How does a binder grip a site that mixes acids, bases and exposed hydrocarbon? The target, a HEAT repeat domain-containing protein from Eubacteriales, offers a mostly helical surface on which aspartate, glutamate and arginine lie among leucine, isoleucine and neutral polar groups. A binder has to cover the greasy parts without stranding the charges away from water.

Target sequence: MTDRRYSMSKTDKIEKLVKRAKSEKIIAFVNDKDPEVRKAAIAALGKLSDDKAVNTLIELLRNSDPDTRIDAVKALGDMALRERKEPQSKTHLQYLRNTEKDEKVLEAISDTLTIISNISRSGNA

The starting binder is a 115-residue nanobody: QVQLQESGGGLVQAGGSLRLSCAVSGITVSKYTVYWYRQAPGKQRELVAIISPGALTFYADSAKGRFTISRDNTKNTVYLQMDNLKPEDTAVYYCNAIRGSANYWGQGTQVTVSS

The predicted pose of the binder on its target:
């Protein structure tokens, strides 16, 4: 968005990479110096299903930046919506909830765990 | 003040269709996770569908393939399109919007499917 003069921004590139499921190339943007590019990359990983995307998001739950932790938590929630079973990330989110101090990160964790709980109950009913 | 208002319910014959609306005021609905639930007499409330702020969707097994959740951000409204309705879909349908500690419910709309 901020790079309109060049007709194709890094966020536009990320959207194209999602369509082609290029997880490794998207992961390269997770550490971009532009926070909007980092945010877009993390959200994009939530639209994928492969192990590299899942593992990267789980690793980001330990990031020192609370905004990055929020983005990773939300992306894991989006990923859970696309999966039909209890995700591996549930245990990681429960663990983070016990030690997390940032109120906005806790909010995101609560929302994501609510999604997972509802998915679990719909399958077990 | 926040309001969620369901509409679009009513009486329909089996095999028919209905579109439920959840019109939202007081919040920006696209920032919330929105759930559709239903509750039939004598039964527990059950999940029907979910739409995330990122517009990702989930459907309970009973709804999958027949129901579609969607969101129109310009109208601040979430929809549940229900096709091929069956008598077992008879219930009061509720929308629920959650973000953090904010948890808002509509009052429900009755759907009755006759055989």
């Amino acid at each position: 968005m901020t790079d309109r003069r060049y007709s194709m921004s890094k966020t536009d590139k990320i959207e194209k990479l999602v369509k082609r499921a290029k997880s490794e190339k998207i992961i390269a943007f997770v550490n971009d110096k532009d926070p909007e590019v980092r945010k877009a990359a993390i959200a994009a990983l939530g639209k994928l299903s492969d192990d590299k995307a899942v593992n990267t998001l789980i690793e980001l739950l330990r990031n020192s930046d609370p905004d990055t932790r929020i983005d990773a938590v939300k992306a894991l929630g989006d990923m859970a919506l696309r999966e039909r079973k209890e995700p591996q990330s549930k245990t990681h989110l429960q663990y983070l909830r016990n030690t997390e101090k940032d109120e906005k990160v806790l909010e995101a964790i609560s929302d994501t765990l609510t999604i997972i709980s509802n998915i679990s109950r719909s399958g077990n009913a | 003040q926040v309001q969620l208002q369901e509409s679009g319910g009513g009486l329909v014959q089996a095999g028919g269709s209905l579109r439920l609306s959840c019109a939202v005021s007081g919040i920006t609905v696209s920032k919330y996770t929105v759930y559709w639930y239903r509750q039939a007499p004598g039964k527990q409330r059950e999940l029907v569908a979910i739409i995330s702020p990122g517009a990702l969707t989930f459907y309970a097994d009973s709804a999958k393939g027949r129901f579609t959740i969607s969101r129109d951000n310009t109208k601040n409204t979430v929809y549940l399109q229900m096709d091929n309705l069956k008598p077992e879909d008879t219930a009061v349908y509720y929308c629920n919007a959650i973000r953090g500690s904010a948890n808002y419910w509509g009052q429900g709309t009755q759907v009755t499917v006759s055989s």

Every structure and outcome here is computed, and none comes from a measurement. Residues are numbered sequentially along each chain, not by an antibody scheme. Each variant is built on, and compared with, the best design so far, called the incumbent. Edits are always to the binder, whose binding loops are CDR1, CDR2 and CDR3.

## Variant 1

Thr57 in CDR2 grazes target Leu81, and Ile98 in CDR3 just reaches target Asp111 and Thr114. What follows from Thr57 to Leu with Ile98 to Val?

Prediction: The pair is predicted to diminish binding. Leu57 still grazes Leu81, Val98 reaches only Asp111, and binder Leu56 loses its packing against target Arg82. That loss may contribute, but neither edit can be singled out.

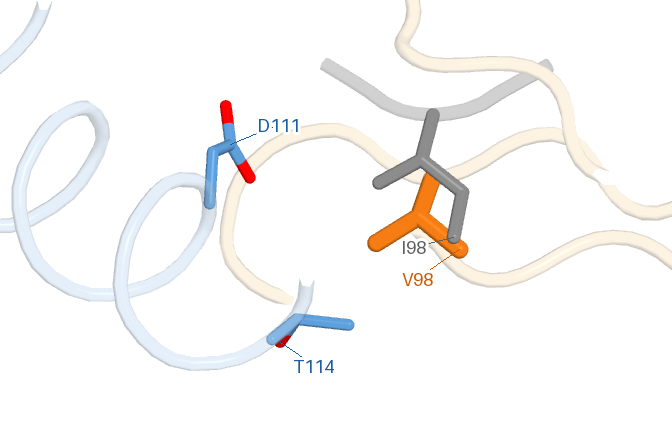
Ile98 to Val, with the old side chain gray, the new one orange, and target Asp111 and Thr114 blue. In every panel, a dashed line is a polar contact in that particular model; the text counts only contacts that most of the models share.

## Variant 2

Leu56 in CDR2 rests against target Asp78 and Arg82. How does Leu56 to Glu fare?

Prediction: Predicted binding is improved, and this variant becomes the incumbent. Glu56 lies against target Asp78, Leu81 and Arg82, forming a salt bridge with the arginine. Glutamate plausibly suits this spot because its methylene groups can pack while its carboxylate complements a nearby positive charge.

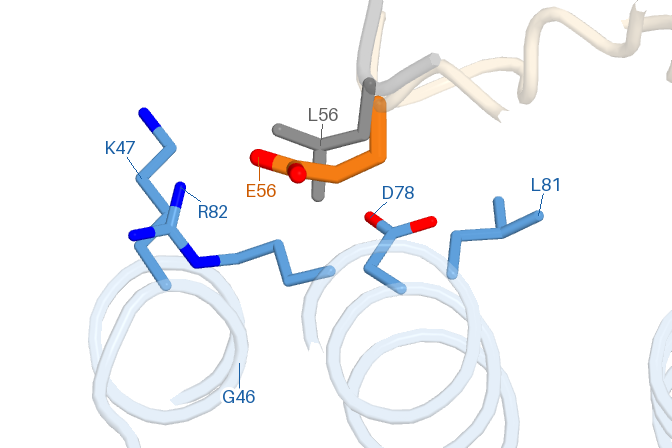
Leu56 to Glu, with target Asp78, Leu81 and Arg82.

## Variant 3

Ser52 in CDR2 hydrogen-bonds to target Asp78. What is the effect of Ser52 to Thr?

Prediction: Predicted affinity is much lower. No reliable binding pose emerges, so the new contacts are unknown. Threonine keeps the hydroxyl, which suggests that its extra methyl group crowds the site or turns the hydroxyl away.

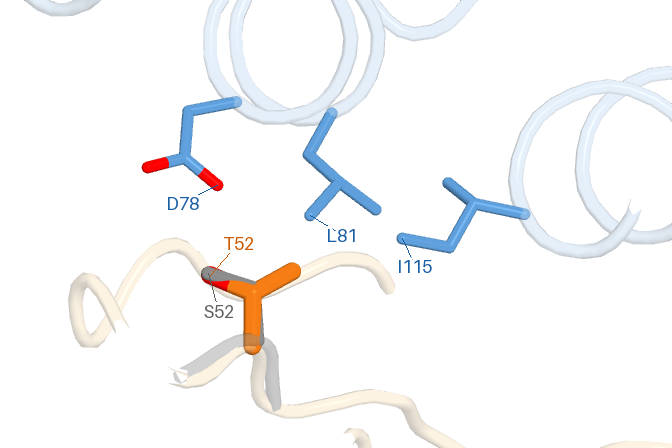
Ser52 to Thr, laid onto the incumbent's pose near target Asp78, Leu81 and Ile115.

## Variant 4

Binder Glu56 touches target Asp78 and Leu81 and pairs with Arg82, while the backbone of Gly100 in CDR3 hydrogen-bonds to target Asp111. What happens with Glu56 to Lys and Gly100 to Tyr?

Prediction: This is a far poorer predicted binder, and its placement on the target is uncertain. Lysine may repel Arg82, and tyrosine may not fit where glycine brings the backbone close. Either could be responsible.

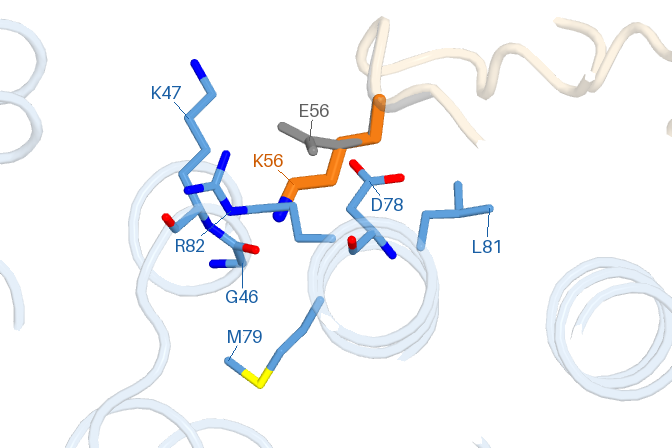
Glu56 to Lys, overlaid on the incumbent's pose beside target Lys47, Asp78 and Arg82.

## Variant 5

Thr33 in CDR1 sits against target Ile115. Arg99 in CDR3 forms a salt bridge with target Glu107, close to the like charge of target Lys104. What do Thr33 to Ser and Arg99 to Glu do?

Prediction: Together they are predicted to be strongly deleterious, leaving no well-defined pose. Serine gives up a methyl group by Ile115, and glutamate would set acid against acid, so both may carry a cost.

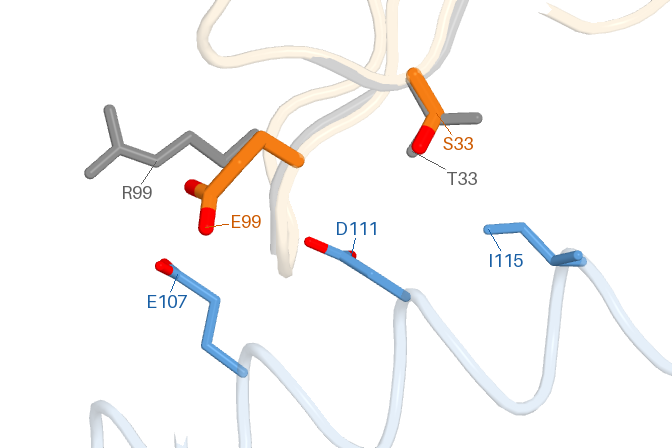
Thr33 to Ser and Arg99 to Glu, placed on the incumbent's pose with target Glu107, Asp111 and Ile115.

## Variant 6

Tyr35 in CDR1 leans on target Asn118, and binder Ile98 brushes target Asp111. How does the design respond to Tyr35 to Ser and Ile98 to Thr?

Prediction: Predicted binding is greatly reduced. Neither new residue keeps a consistent hold on the target, and the salt bridge from binder Arg99 to target Glu107 disappears. The smaller side chains may leave this part of the interface unsupported.

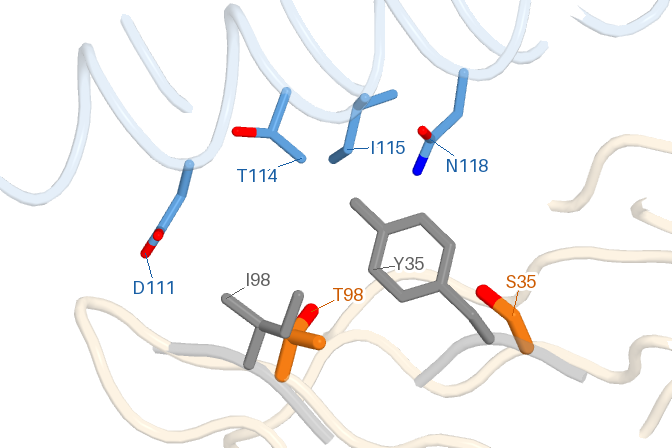
Tyr35 to Ser and Ile98 to Thr, with target Asp111, Thr114 and Asn118.

## Variant 7

Tyr59 in CDR2 makes glancing contact with target Arg84, and binder Arg99 pairs with target Glu107 near Lys104. What comes of Tyr59 to Gly with Arg99 to Lys?

Prediction: The pair is predicted to boost binding, and both edits join Glu56 in the new incumbent. The Gly59 backbone hydrogen-bonds to Arg84, while Lys99 both packs against Glu107 and keeps the salt bridge. Two like-charge encounters vanish: binder position 99 with target Lys104, and binder Lys64 with target Arg84. Better polar pairing probably helps, though the credit cannot be divided between the edits.

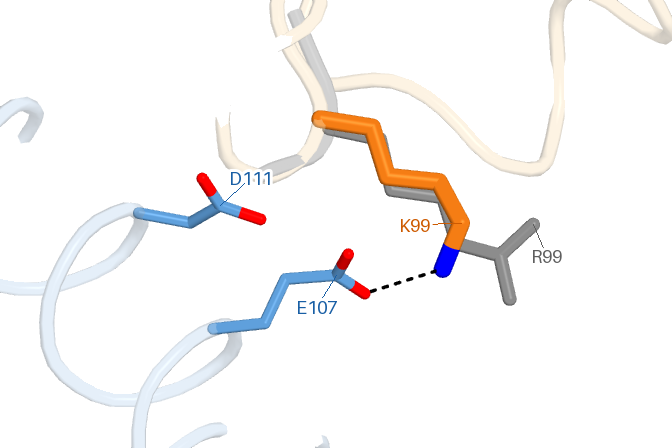
Arg99 to Lys, with target Glu107 and Asp111.

## Variant 8

Phe58 in CDR2 nestles among target Leu81, Arg84, Ile119 and Ser122, and the binder's Gly100 backbone bonds to target Asp111. What is expected of Phe58 to Gln with Gly100 to Ser?

Prediction: Predicted affinity is far lower, with no dependable pose. Glutamine is probably a poor substitute for a ring on this largely nonpolar patch, although serine could also disturb the CDR3 backbone.

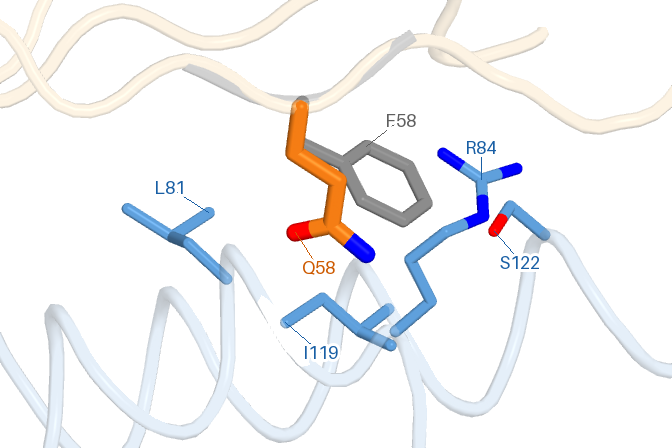
Phe58 to Gln, laid onto the incumbent's pose among target Leu81, Arg84, Ile119 and Ser122.

## Variant 9

Binder Ser52 bonds to target Asp78, and binder Lys99 pairs with target Glu107. What results from Ser52 to Gly and Lys99 to Gly?

Prediction: The edits are predicted to diminish binding sharply, and the complex has no clear arrangement. Both side chains that engage these acids are removed, and added loop flexibility may compound the loss.

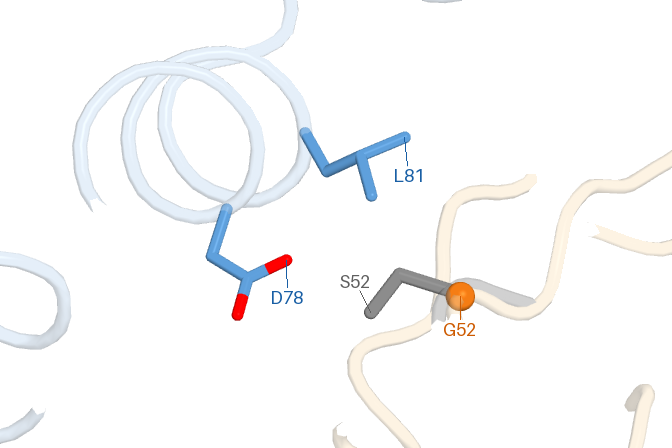
Ser52 to Gly, overlaid on the incumbent's pose by target Asp78 and Leu81.

## Variant 10

In the present incumbent, Glu56 lies against target Asp78 and Leu81 but no longer bridges to Arg82. What does the reversion Glu56 to Leu do?

Prediction: It gives a poorer predicted binder, even though Leu56 touches all three residues. The contacts do not explain this. Glutamate is favored in both backgrounds, perhaps because it suits the polar surroundings even without a fixed salt bridge.

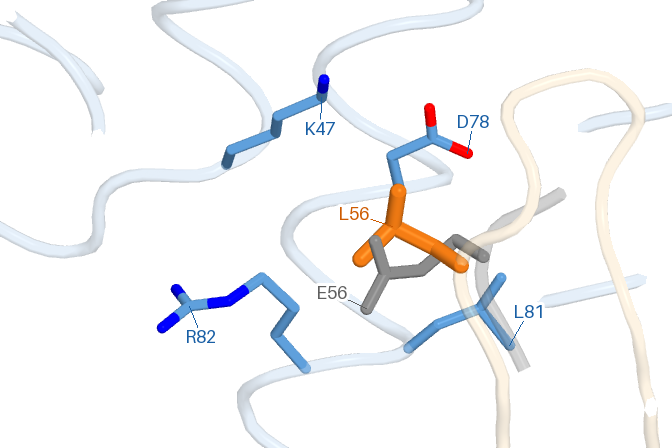
Glu56 to Leu, with target Lys47, Asp78, Leu81 and Arg82.

## Variant 11

The binder's Gly59 backbone bonds to target Arg84, and its Lys99 pairs with target Glu107. How do Gly59 to Tyr and Lys99 to Leu fare?

Prediction: Predicted binding is much reduced, and no trustworthy pose is found. Leucine cannot form a salt bridge, and the returning tyrosine may undo the backbone bond, but their shares are unknown.

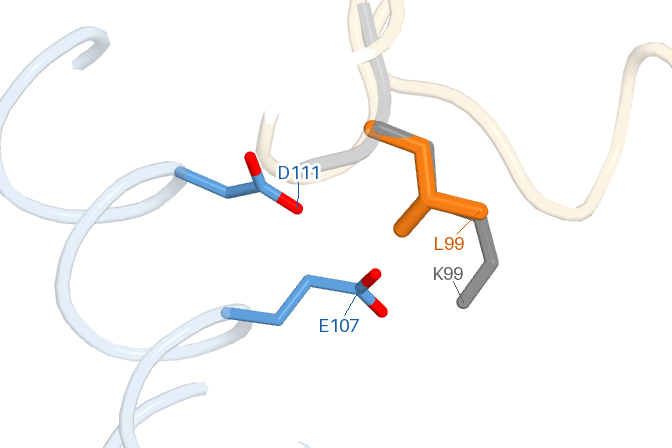
Lys99 to Leu, placed on the incumbent's pose near target Glu107 and Asp111.

## Variant 12

Binder Thr57 only skims target Leu81. What follows from Thr57 to Ala?

Prediction: The edit is predicted to be highly deleterious, and the binder cannot be placed reliably. So slight a contact does not account for this. Threonine, which favors extended strands, may help hold CDR2 in shape.

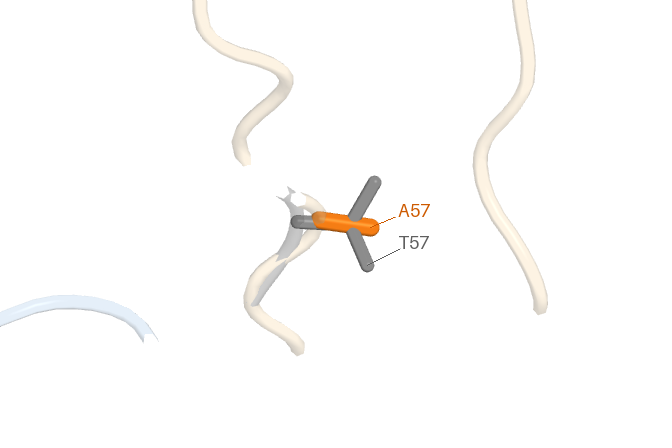
Thr57 to Ala, laid onto the incumbent's pose, with no target residue near enough to draw.

## Variant 13

Binder Lys99 lies along target Glu107 and forms a salt bridge with it. What is the effect of Lys99 to Ala?

Prediction: Predicted affinity is lower. Ala99 loses Glu107 and only brushes target Asp111, which suggests that the charge pair is useful. The drop is smaller than in variants 9 and 11, so losing that pair is probably only part of their trouble.

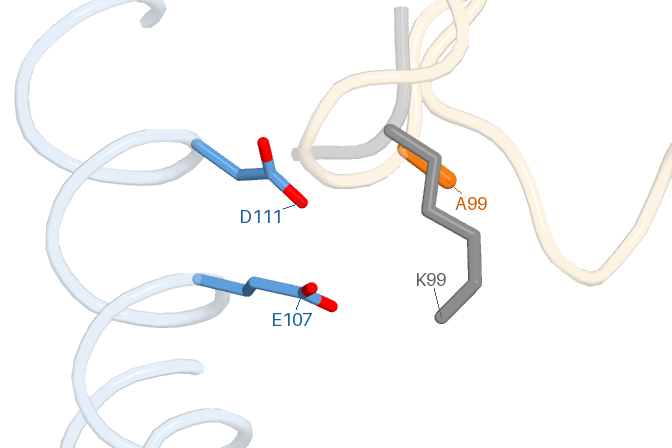
Lys99 to Ala, with target Glu107 and Asp111.

## Variant 14

Binder Tyr35 rests on target Asn118, and the binder's Gly59 backbone bonds to target Arg84. What happens with Tyr35 to Val and Gly59 to Lys?

Prediction: The variant is a much poorer predicted binder. Val35 scarcely reaches Asn118, binder Tyr37 loses its hydrogen bond to that residue, and binder Lys99 stops packing against target Glu107. Lys59 keeps the backbone bond, but binder Lys64 again approaches Arg84. Lost packing and charge repulsion may both contribute.

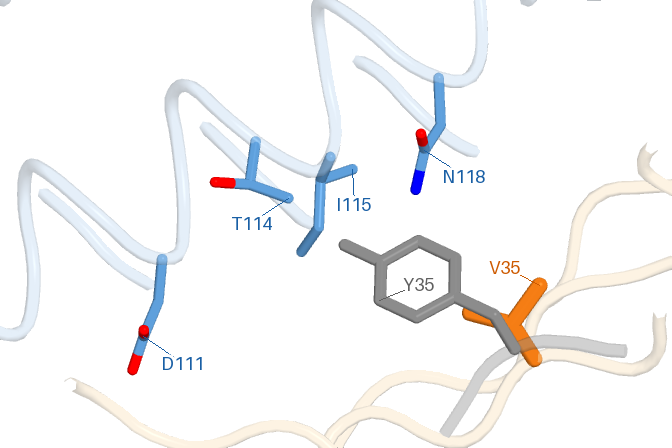
Tyr35 to Val, with target Thr114, Ile115 and Asn118.

## Variant 15

Binder Tyr35 lies against target Asn118. What does Tyr35 to Thr do alone?

Prediction: Predicted binding is severely reduced. Thr35 makes no lasting target contact, and binder Lys99 loses its packing against target Glu107. All three variants with a smaller residue here disturb that pairing, so the ring may help seat the wider interface.

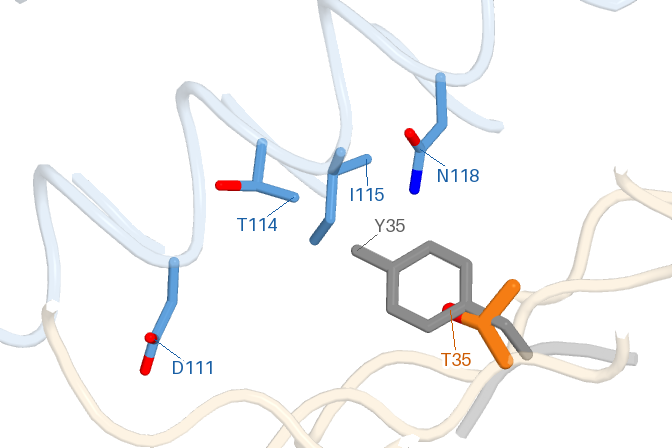
Tyr35 to Thr, with target Thr114, Ile115 and Asn118.

## Variant 16

Binder Ser52 hydrogen-bonds to the acidic target residue Asp78. How does Ser52 to Lys fare?

Prediction: The edit is predicted to diminish binding greatly, and no settled pose results. Although lysine complements the charge, it is probably too long for a space where even threonine is disfavored.

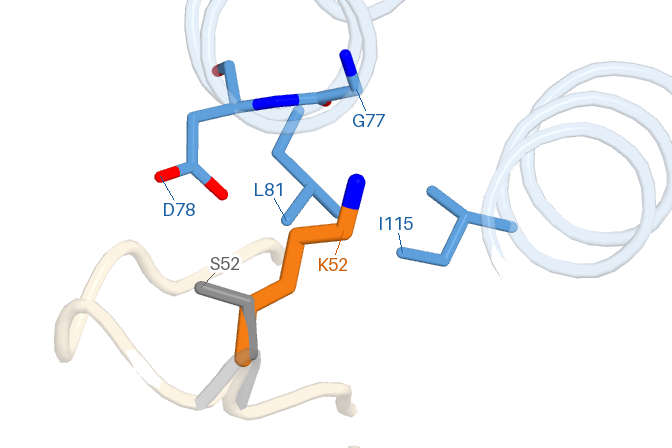
Ser52 to Lys, overlaid on the incumbent's pose near target Asp78, Leu81 and Ile115.

## The resulting design

Variant 7 is the best overall, carrying Leu56 to Glu, Tyr59 to Gly and Arg99 to Lys. It is a far better predicted binder than the start, with a well-defined modelled interface that includes a salt bridge from framework Asp61 to target Arg84.

Final sequence: QVQLQESGGGLVQAGGSLRLSCAVSGITVSKYTVYWYRQAPGKQRELVAIISPGAETFGADSAKGRFTISRDNTKNTVYLQMDNLKPEDTAVYYCNAIKGSANYWGQGTQVTVSS

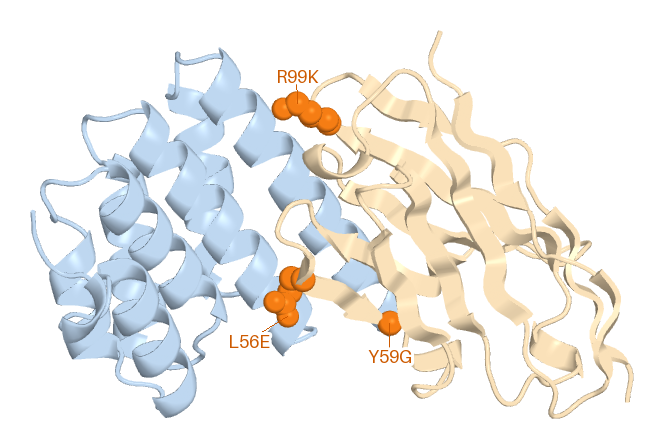
The final complex, with the target pale blue, the binder pale orange, and side chains that differ from the start as orange spheres.

The predictions favor aromatic packing surrounded by matched polar groups. Binder Tyr35 belongs against target Asn118, and Phe58 probably belongs over target Leu81 and Ile119, although it is edited only in a pair. Binder Thr33, Tyr37, Leu47 and Ile50 also touch the target, but none is tested alone.

Among the polar positions, the predictions favor serine at 52 facing target Asp78, glutamate over leucine at 56, and a positive side chain at 99 facing target Glu107. Glycines at 59 and 100 offer backbone bonds to target Arg84 and Asp111, though no variant isolates either, and Thr57 is worth keeping despite its slight contact. The predictions argue against shrinking position 35, enlarging 52 or removing the charge at 99, and, less certainly, against adding positive charge near the target's arginines.